The starting design is a 112-residue nanobody, modelled against riboflavin kinase from Mycobacteriales. Its CDR2 lies on the target's strands, while CDR1, CDR3 and several framework residues reach the surrounding loops.

Target sequence: MNLLGYAAGEIVRGEGRGAPMGFPTANIAAEDESRIPEDGVYFGWFTLADGDPPRGSLHPGTWLPTLVSVGENPTFDGRKRTVEAYVIDFDADLYGANAITELTHLVRKQEQFNSIDELIVAMNGDKASARELMSRYPARPQQS

Starting nanobody: EVQLVESGGGLVQAGGSLRLSCVASGIIISKNILAWYRQPPGNERDWVATIVGNLKALADSVKGRFTVSRDNAKNTLYLQMNSLEPEDTATYYCWDYDDGIWGQGTLVTVSS

Here is the predicted structure of the unmutated complex.
């Protein structure tokens, strides 16, 4: 399977908007943005870097399926890429951990929404797409 | 031409150690995403370790026994394998994500 992108770095606090809607996310402060693909929602695989303590059911070197939202935040000095990982079926604190995330499938192109309700519907669709991909790929695929 | 060449494989008894090398030529690998994979006889290729910048990830089956490192001055990726077990018997490959290339592989046989 070919990778569409990579994001690696420390999990930092973001705005936390996903958690109240049932989508707690981990914001990756990616040090090398050159491997981050175009904006959108991706399915992929998430692990902790070697040397980090385990976080809940996640151990360094164990890969869990994840949805990753790639976007941009405007800043005073330009724009900054954002990488928010929602690790599927996972609910533990990841702040301060170092993560490696592989992006394997585009789930949804960047969209603008007219309401929070429309966003929630789209995110639930993303989760359904991820469940289908997890059924097709029950473990992290090998490179070929 | 761009290539990756693995070396350091061989026959070793359980509990022993080996250090595998992957030397790159025709490219500079210092900033590349690099990995080790292994293929046990009659099985699919399995992930072993990845190095991304200063971050490393190792498979659970090798954690605590293997380490991955890179020597930028020698343009070489290493896999240090300690406390080897018969289940570690495989052909070991290095992979360069950025260039989309595999090495040719080096065979490691761990006897009980």

In CDR2, Val52 and Leu55 cover a largely nonpolar patch around target Tyr6, Ala8 and Ile100, and Lys56 pairs backbone to backbone with target Asp50. In CDR3, Asp98 forms a salt bridge with target Arg35. Framework Trp47 rests against target Gly61, Trp63 and Arg140. None of these binders has been made or tested, so all structures and binding effects are predictions.

The first round makes T50N+A59K in CDR2, where Thr50 only grazes target Tyr6 and Ala59 only grazes target Gly61. The model says the pair greatly weakens the interface, and the starting design stays. The variant cannot be placed reliably on the target, and such faint original contacts do not explain so large a loss.

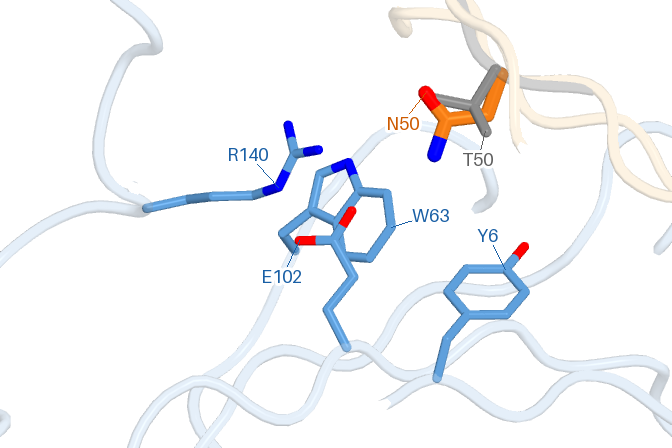
T50N, with the old side chain in gray, the new one in orange, and target Tyr6, Trp63, Glu102 and Arg140 in blue. The close-ups each come from a single predicted structure, whose polar contacts are dashed; the description keeps to bonds found in a majority of the models.

Round two tries W95Y in CDR3, where Trp95 lies against target Gln143. Predicted affinity decreases relative to the starting design, and the substitution is dropped. There is no dependable structure to inspect, but tyrosine's smaller ring may cover less surface than the indole.

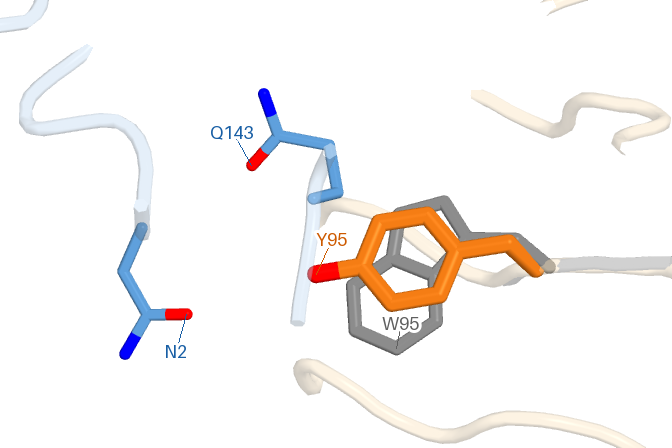
W95Y beside target Asn2 and Gln143.

Round three combines L55V+Y97F. Leu55 in CDR2 contacts target Ala8, Ala49, Asn98 and Ile100, and Tyr97 in CDR3 contacts target Leu3 and Tyr6. Owing to the pair, the modelled complex weakens sharply, so neither is kept. No trustworthy pose emerges. Valine shortens the reach of one side chain and phenylalanine removes a hydroxyl from the other, and either could matter.

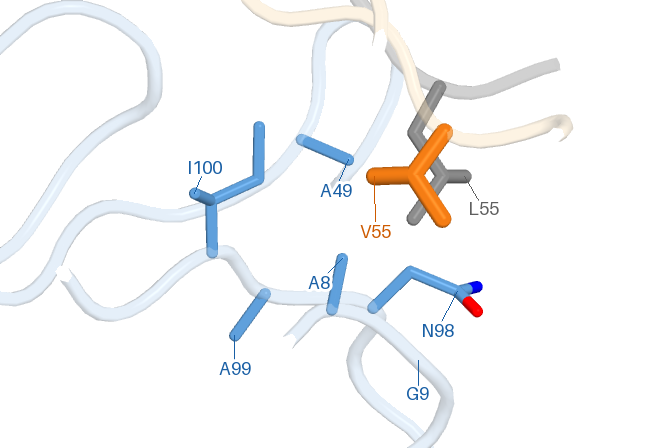
L55V among target Ala8, Gly9, Ala49, Asn98 and Ile100.

Round four makes G100D at a CDR3 glycine with no lasting target contact. The model says this strengthens the interface, and the variant becomes the best design so far. The aspartate has no lasting contact either. Elsewhere, binder Leu55 gains target Gly9 and binder Trp95 gains target Leu3, while binder Trp47 loses target Gly61. The benefit may be indirect, since replacing a flexible glycine can restrict a loop's shape.

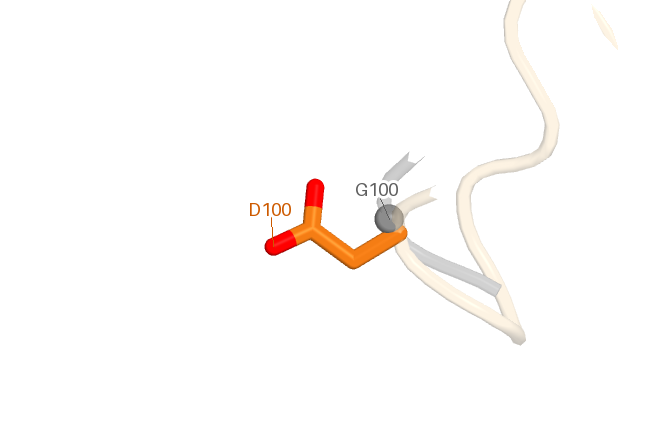
G100D, with no target residue near enough to be drawn.

With Asp100 carried forward, round five tries I33K+L55I. Ile33 in CDR1 touches target Tyr6 and Arg35, and binder Leu55 spans target Ala8, Gly9, Ala49, Asn98 and Ile100. Computed affinity falls far below that of the best design so far, and the pair is discarded. No reliable pose is found. Lysine may be repelled by target Arg35, or isoleucine, which branches closer to the backbone, may fit leucine's site poorly.

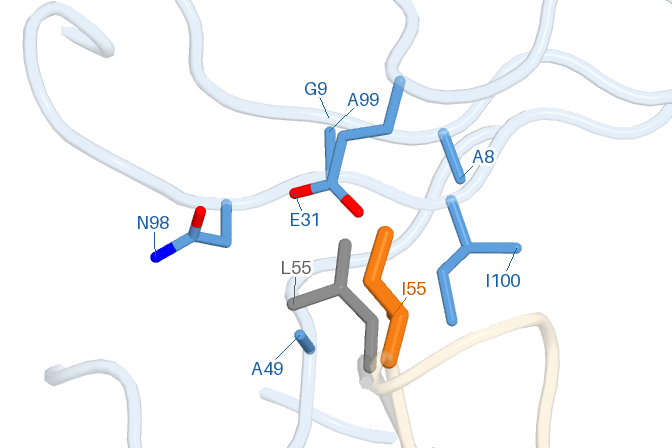
L55I laid onto the earlier design's pose, near target Ala8, Gly9, Ala49, Asn98 and Ile100.

Round six makes D98E, lengthening the binder side chain that forms the salt bridge with target Arg35. With this substitution, the predicted complex weakens greatly, and Asp98 stays. The variant has no convincing placement. Because glutamate keeps the charge, a negative charge alone appears insufficient here.

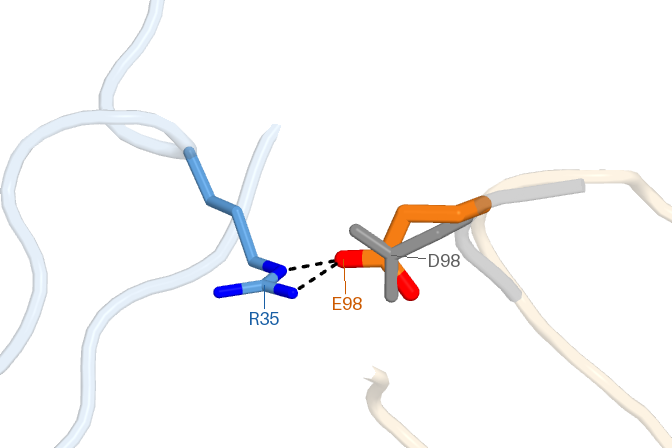
D98E next to target Arg35.

Round seven, D98A, removes that same carboxylate from beside target Arg35. The model says the interface is much weaker, so Asp98 is again retained. The pose is uncertain here too. Together, the two rounds suggest a need for a polar group held close to the backbone.

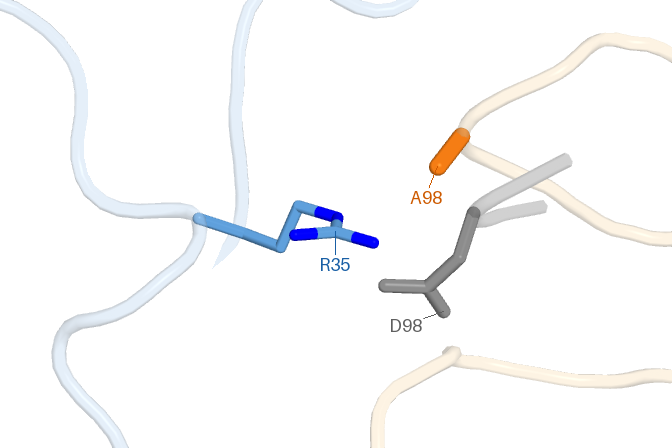
D98A next to target Arg35.

Round eight pairs K31Y+L58P. Lys31 in CDR1 makes a backbone hydrogen bond to target Arg35, and Leu58 in CDR2 leans on target Asp50. Expected affinity drops steeply against the best design so far, and both are set aside. No clear binding arrangement remains. Proline lacks an amide hydrogen and constrains the backbone, which could disturb CDR2, but the bulky tyrosine may also be responsible.

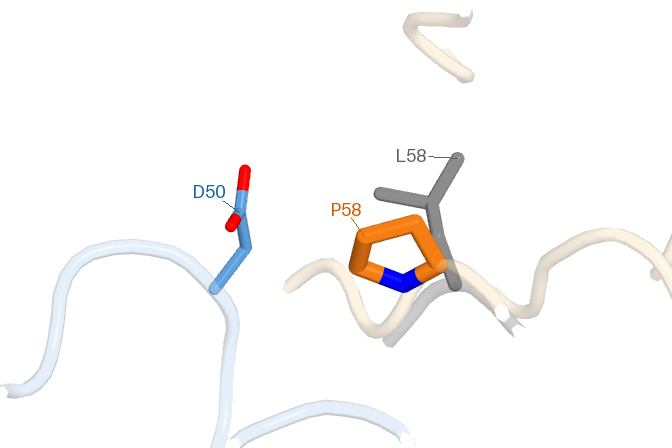
L58P beside target Asp50.

Round nine makes I33L+A57V. Binder Ile33 touches target Tyr6 and Arg35, while Ala57 in CDR2 just brushes target Thr47, Asp50, Trp63 and Ile100. Owing to the pair, the modelled complex strengthens greatly, and this becomes the best design so far.

Leu33 both rests on target Tyr6 and makes a backbone hydrogen bond to it, and Val57 fits against target Asp50 and Pro60. Binder Leu58 trades its packing on target Asp50 for a backbone hydrogen bond, binder Lys63 gains a salt bridge to that aspartate, and binder Trp47 recovers target Gly61. In return, binder Lys31 loses its bond to target Arg35 and binder Leu55 loses target Ile100. Valine plausibly fills spare room while leucine lets CDR1 settle, but their contributions cannot be separated.

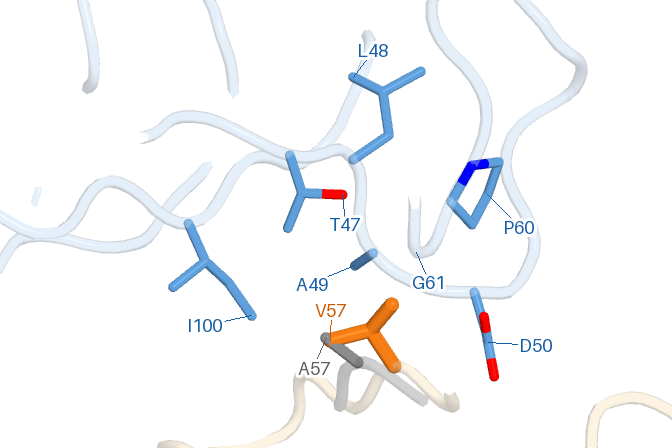
A57V surrounded by target Thr47, Ala49, Asp50, Pro60 and Ile100.

Building on that design, round ten tries L55Y, where the leucine now contacts target Ala8, Gly9, Ala49 and Asn98. The model says the interface is about as strong as before, so Leu55 stays. Tyrosine keeps those partners and adds target Ile100, which binder Val57 also reaches. The site seems to have room for a ring without rewarding it.

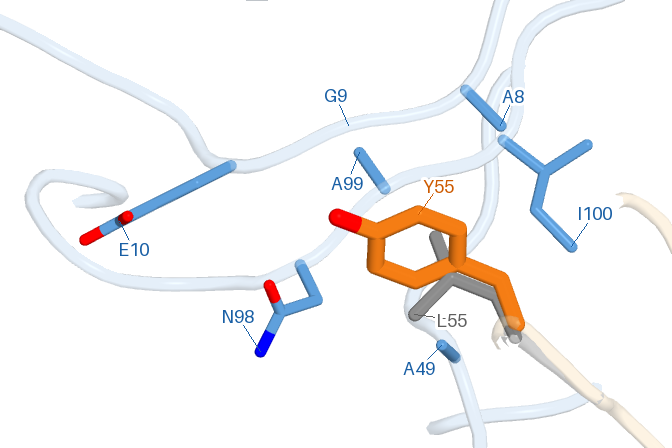
L55Y among target Ala8, Gly9, Ala49, Asn98 and Ile100.

Round eleven makes L33Q at the leucine that lies on target Tyr6 and bonds to it through the backbone. Predicted affinity decreases sharply relative to the best design so far, and Leu33 is kept. The variant cannot be positioned with confidence. Since isoleucine and leucine are both accommodated here, a polar amide probably makes a poor cover for the target's aromatic ring.

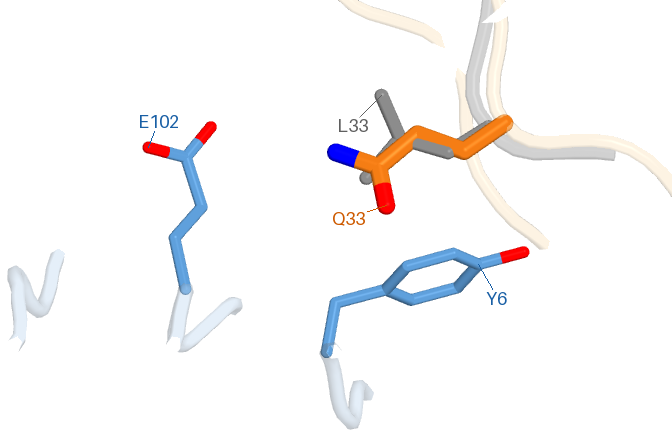
L33Q laid onto the earlier design's pose, near target Tyr6 and Glu102.

Round twelve combines Y97L+D98S. By now, binder Tyr97 hydrogen-bonds to the backbone of target Leu3 and Gly5 and lies against target Leu3, Tyr6 and Arg35. Binder Asp98 touches target Tyr6 and Arg35, with a hydrogen bond to the first and a salt bridge to the second. With both replaced, the computed complex holds about as before, and the pair is not adopted.

Leu97 keeps only target Leu3. Ser98 preserves the hydrogen bond to target Tyr6 and makes a backbone hydrogen bond to target Arg35. Binder Lys31 gains a backbone bond to target Tyr6 and binder Trp95 reaches target Met1, while binder Tyr37 loses target Gln143. The salt bridge thus looks dispensable in this setting, perhaps because serine is both short and polar, unlike the glutamate and alanine tried in an earlier design.

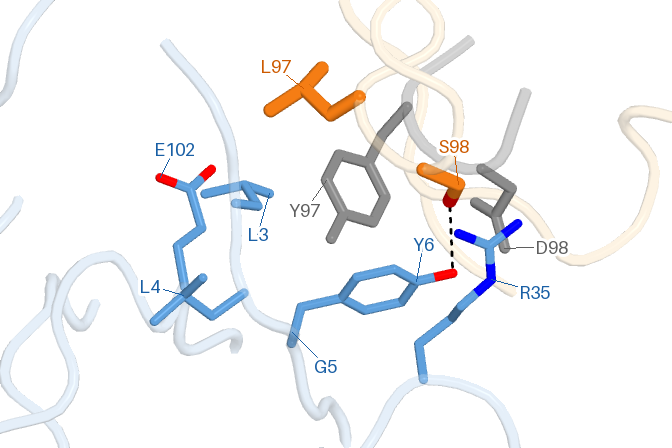
Y97L+D98S facing target Leu3, Gly5, Tyr6 and Arg35.

Round thirteen tries L58G+D98F. Binder Leu58 has its backbone bond to target Asp50, and binder Asp98 engages target Tyr6 and Arg35. The model says the pair weakens the interface, so it is dropped. Gly58 keeps the backbone bond, but Phe98 merely rests on target Arg35. Binder Tyr97 loses its bond to target Leu3, although binder Lys31 gains a backbone bond to target Tyr6. The lost polar contacts may explain the decline, as may the flexibility of glycine.

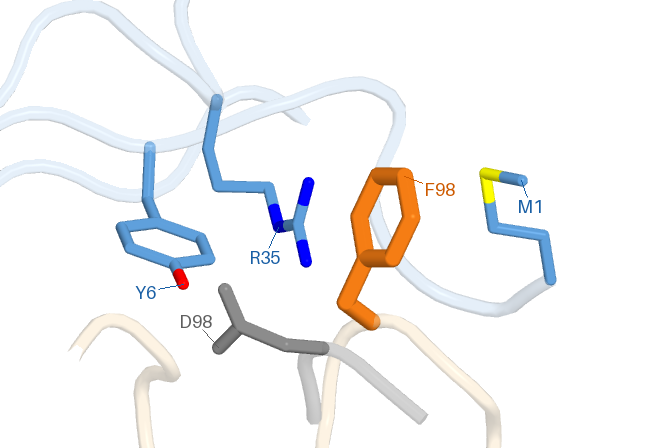
D98F near target Met1, Tyr6 and Arg35.

Round fourteen, V57I, adds one carbon to the binder side chain that sits against target Asp50 and Pro60. Computed affinity falls far below that of the best design so far, and Val57 stays. Isoleucine contacts target Ala49 and Ile100 instead. The change of partners suggests a tightly sized space in which the longer branch cannot sit as valine does.

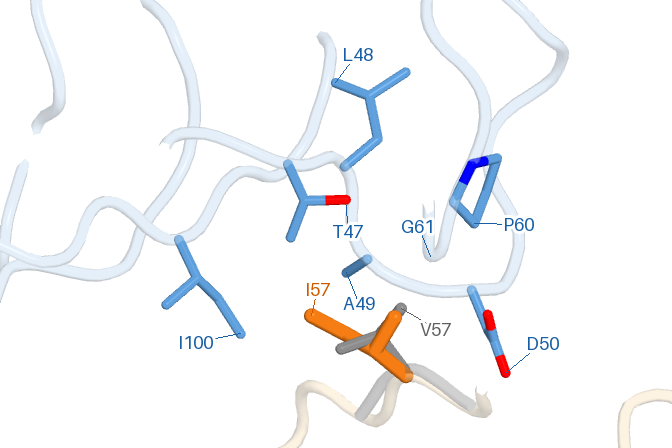
V57I among target Ala49, Asp50, Pro60 and Ile100.

Round fifteen makes N32H+D99E. Asn32 in CDR1 scarcely meets target Tyr6, and Asp99 in CDR3 has no persistent partner. After these substitutions, the predicted complex is about as stable as before, and neither is carried forward. His32 still only skims the tyrosine and Glu99 remains unengaged, consistent with both lying at the margin of the interface.

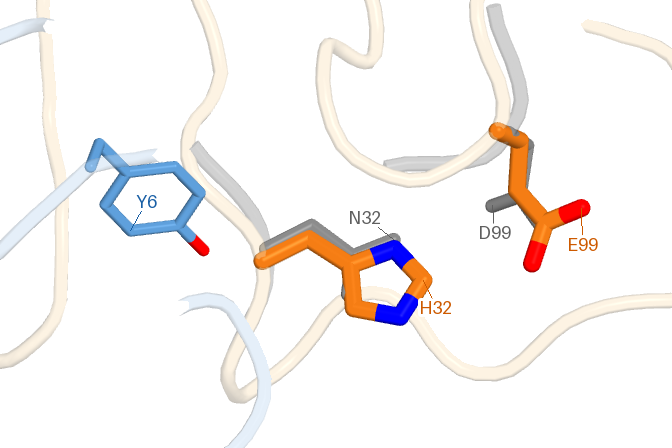
N32H+D99E with target Tyr6.

Round sixteen tries N32R+L58F, changing the asparagine that skims target Tyr6 and the leucine whose backbone bonds to target Asp50. The model says the interface weakens, and the pair is rejected. Arg32 brings a positive charge close to target Arg35, and Phe58 lies against target Asp50 without the backbone bond. Binder Lys63 loses its salt bridge and binder Tyr97 its bond to target Leu3, while binder Val57 gains target Ile100. Both charge repulsion and the disturbance around target Asp50 are plausible causes.

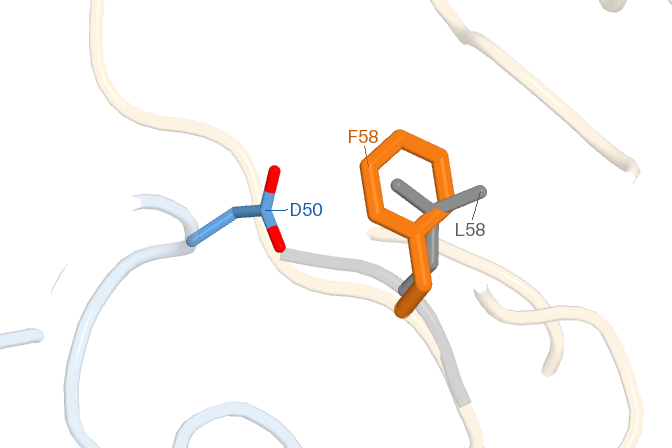
L58F beside target Asp50.

Round seventeen combines N54S+Y97G. Asn54 in CDR2 has no stable target contact, whereas binder Tyr97 bonds to the backbone of target Leu3 and Gly5 and touches target Leu3, Tyr6 and Arg35. Predicted affinity increases over the best design so far, and both substitutions are kept. Ser54 forms backbone and side-chain hydrogen bonds with target Glu31. Gly97 hardly reaches target Leu3, but binder Trp95 now covers that residue, and binder Leu55 regains target Ile100. The new bonds may outweigh the lost ring, or removing the ring may help its neighbours settle.

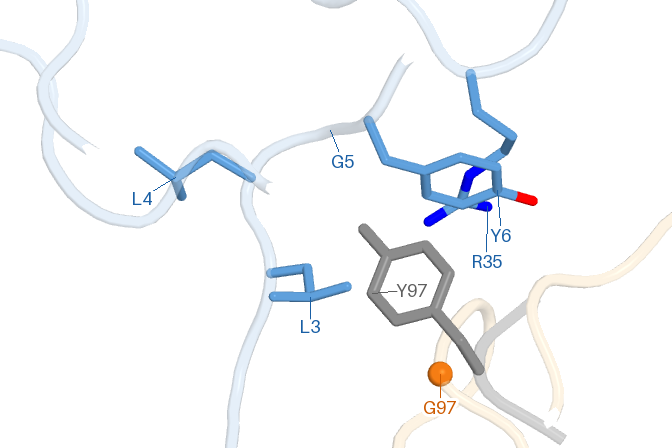
Y97G near target Leu3, Gly5, Tyr6 and Arg35.

This design, carrying I33L+N54S+A57V+Y97G+G100D, is the best overall. It is predicted to bind far better than the start, and its interface is modelled with confidence.

Final nanobody: EVQLVESGGGLVQAGGSLRLSCVASGIIISKNLLAWYRQPPGNERDWVATIVGSLKVLADSVKGRFTVSRDNAKNTLYLQMNSLEPEDTATYYCWDGDDDIWGQGTLVTVSS

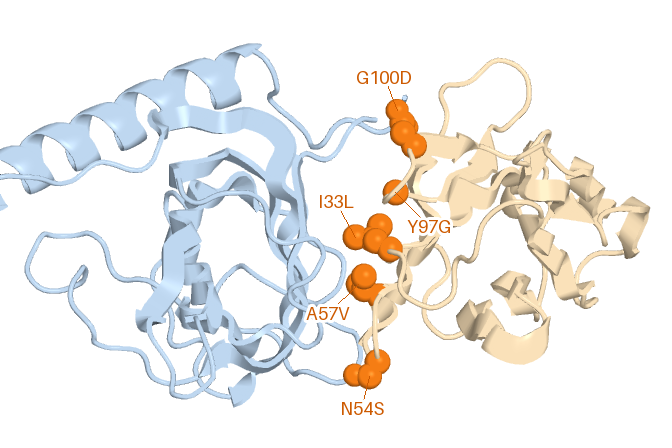
The whole final complex, with the target in pale blue, the binder in pale orange and the side chains that differ from the start as orange spheres.

Against this target, the predictions favor a closely fitted CDR2. Binder Val52 and Leu55 supply nonpolar cover around target Ala8 and Ile100, with tyrosine an acceptable alternative at 55. Valine suits position 57, against target Asp50 and Pro60, and serine at 54 offers hydrogen bonds to target Glu31, though each arrives with a second substitution. Target Asp50 is a polar anchor, held by the backbone of binder residues 56 and 58 and by the charge of binder Lys63.

Around target Tyr6 and Arg35, the predictions favor an aliphatic side chain at binder position 33 and a short polar one at 98, with aspartate the best supported. Position 97 need not be large, at least alongside the accompanying changes tried. Tryptophan is preferred at 95 and aspartate at 100, which in the final complex meet target Leu3 and Asn2 respectively. The framework aromatics Tyr37, Trp47 and Trp102 contact the target's loops, though no round varies them.

The changes to avoid, on the evidence of single substitutions, are glutamine at binder position 33, isoleucine at 57, tyrosine at 95, and glutamate or alanine at 98. Paired substitutions add less certain warnings against positive charge near target Arg35, valine or isoleucine at binder position 55, and replacing binder Leu58. Several of these swaps look conservative, so the predictions favor matching a side chain's length and branching as carefully as its chemical class.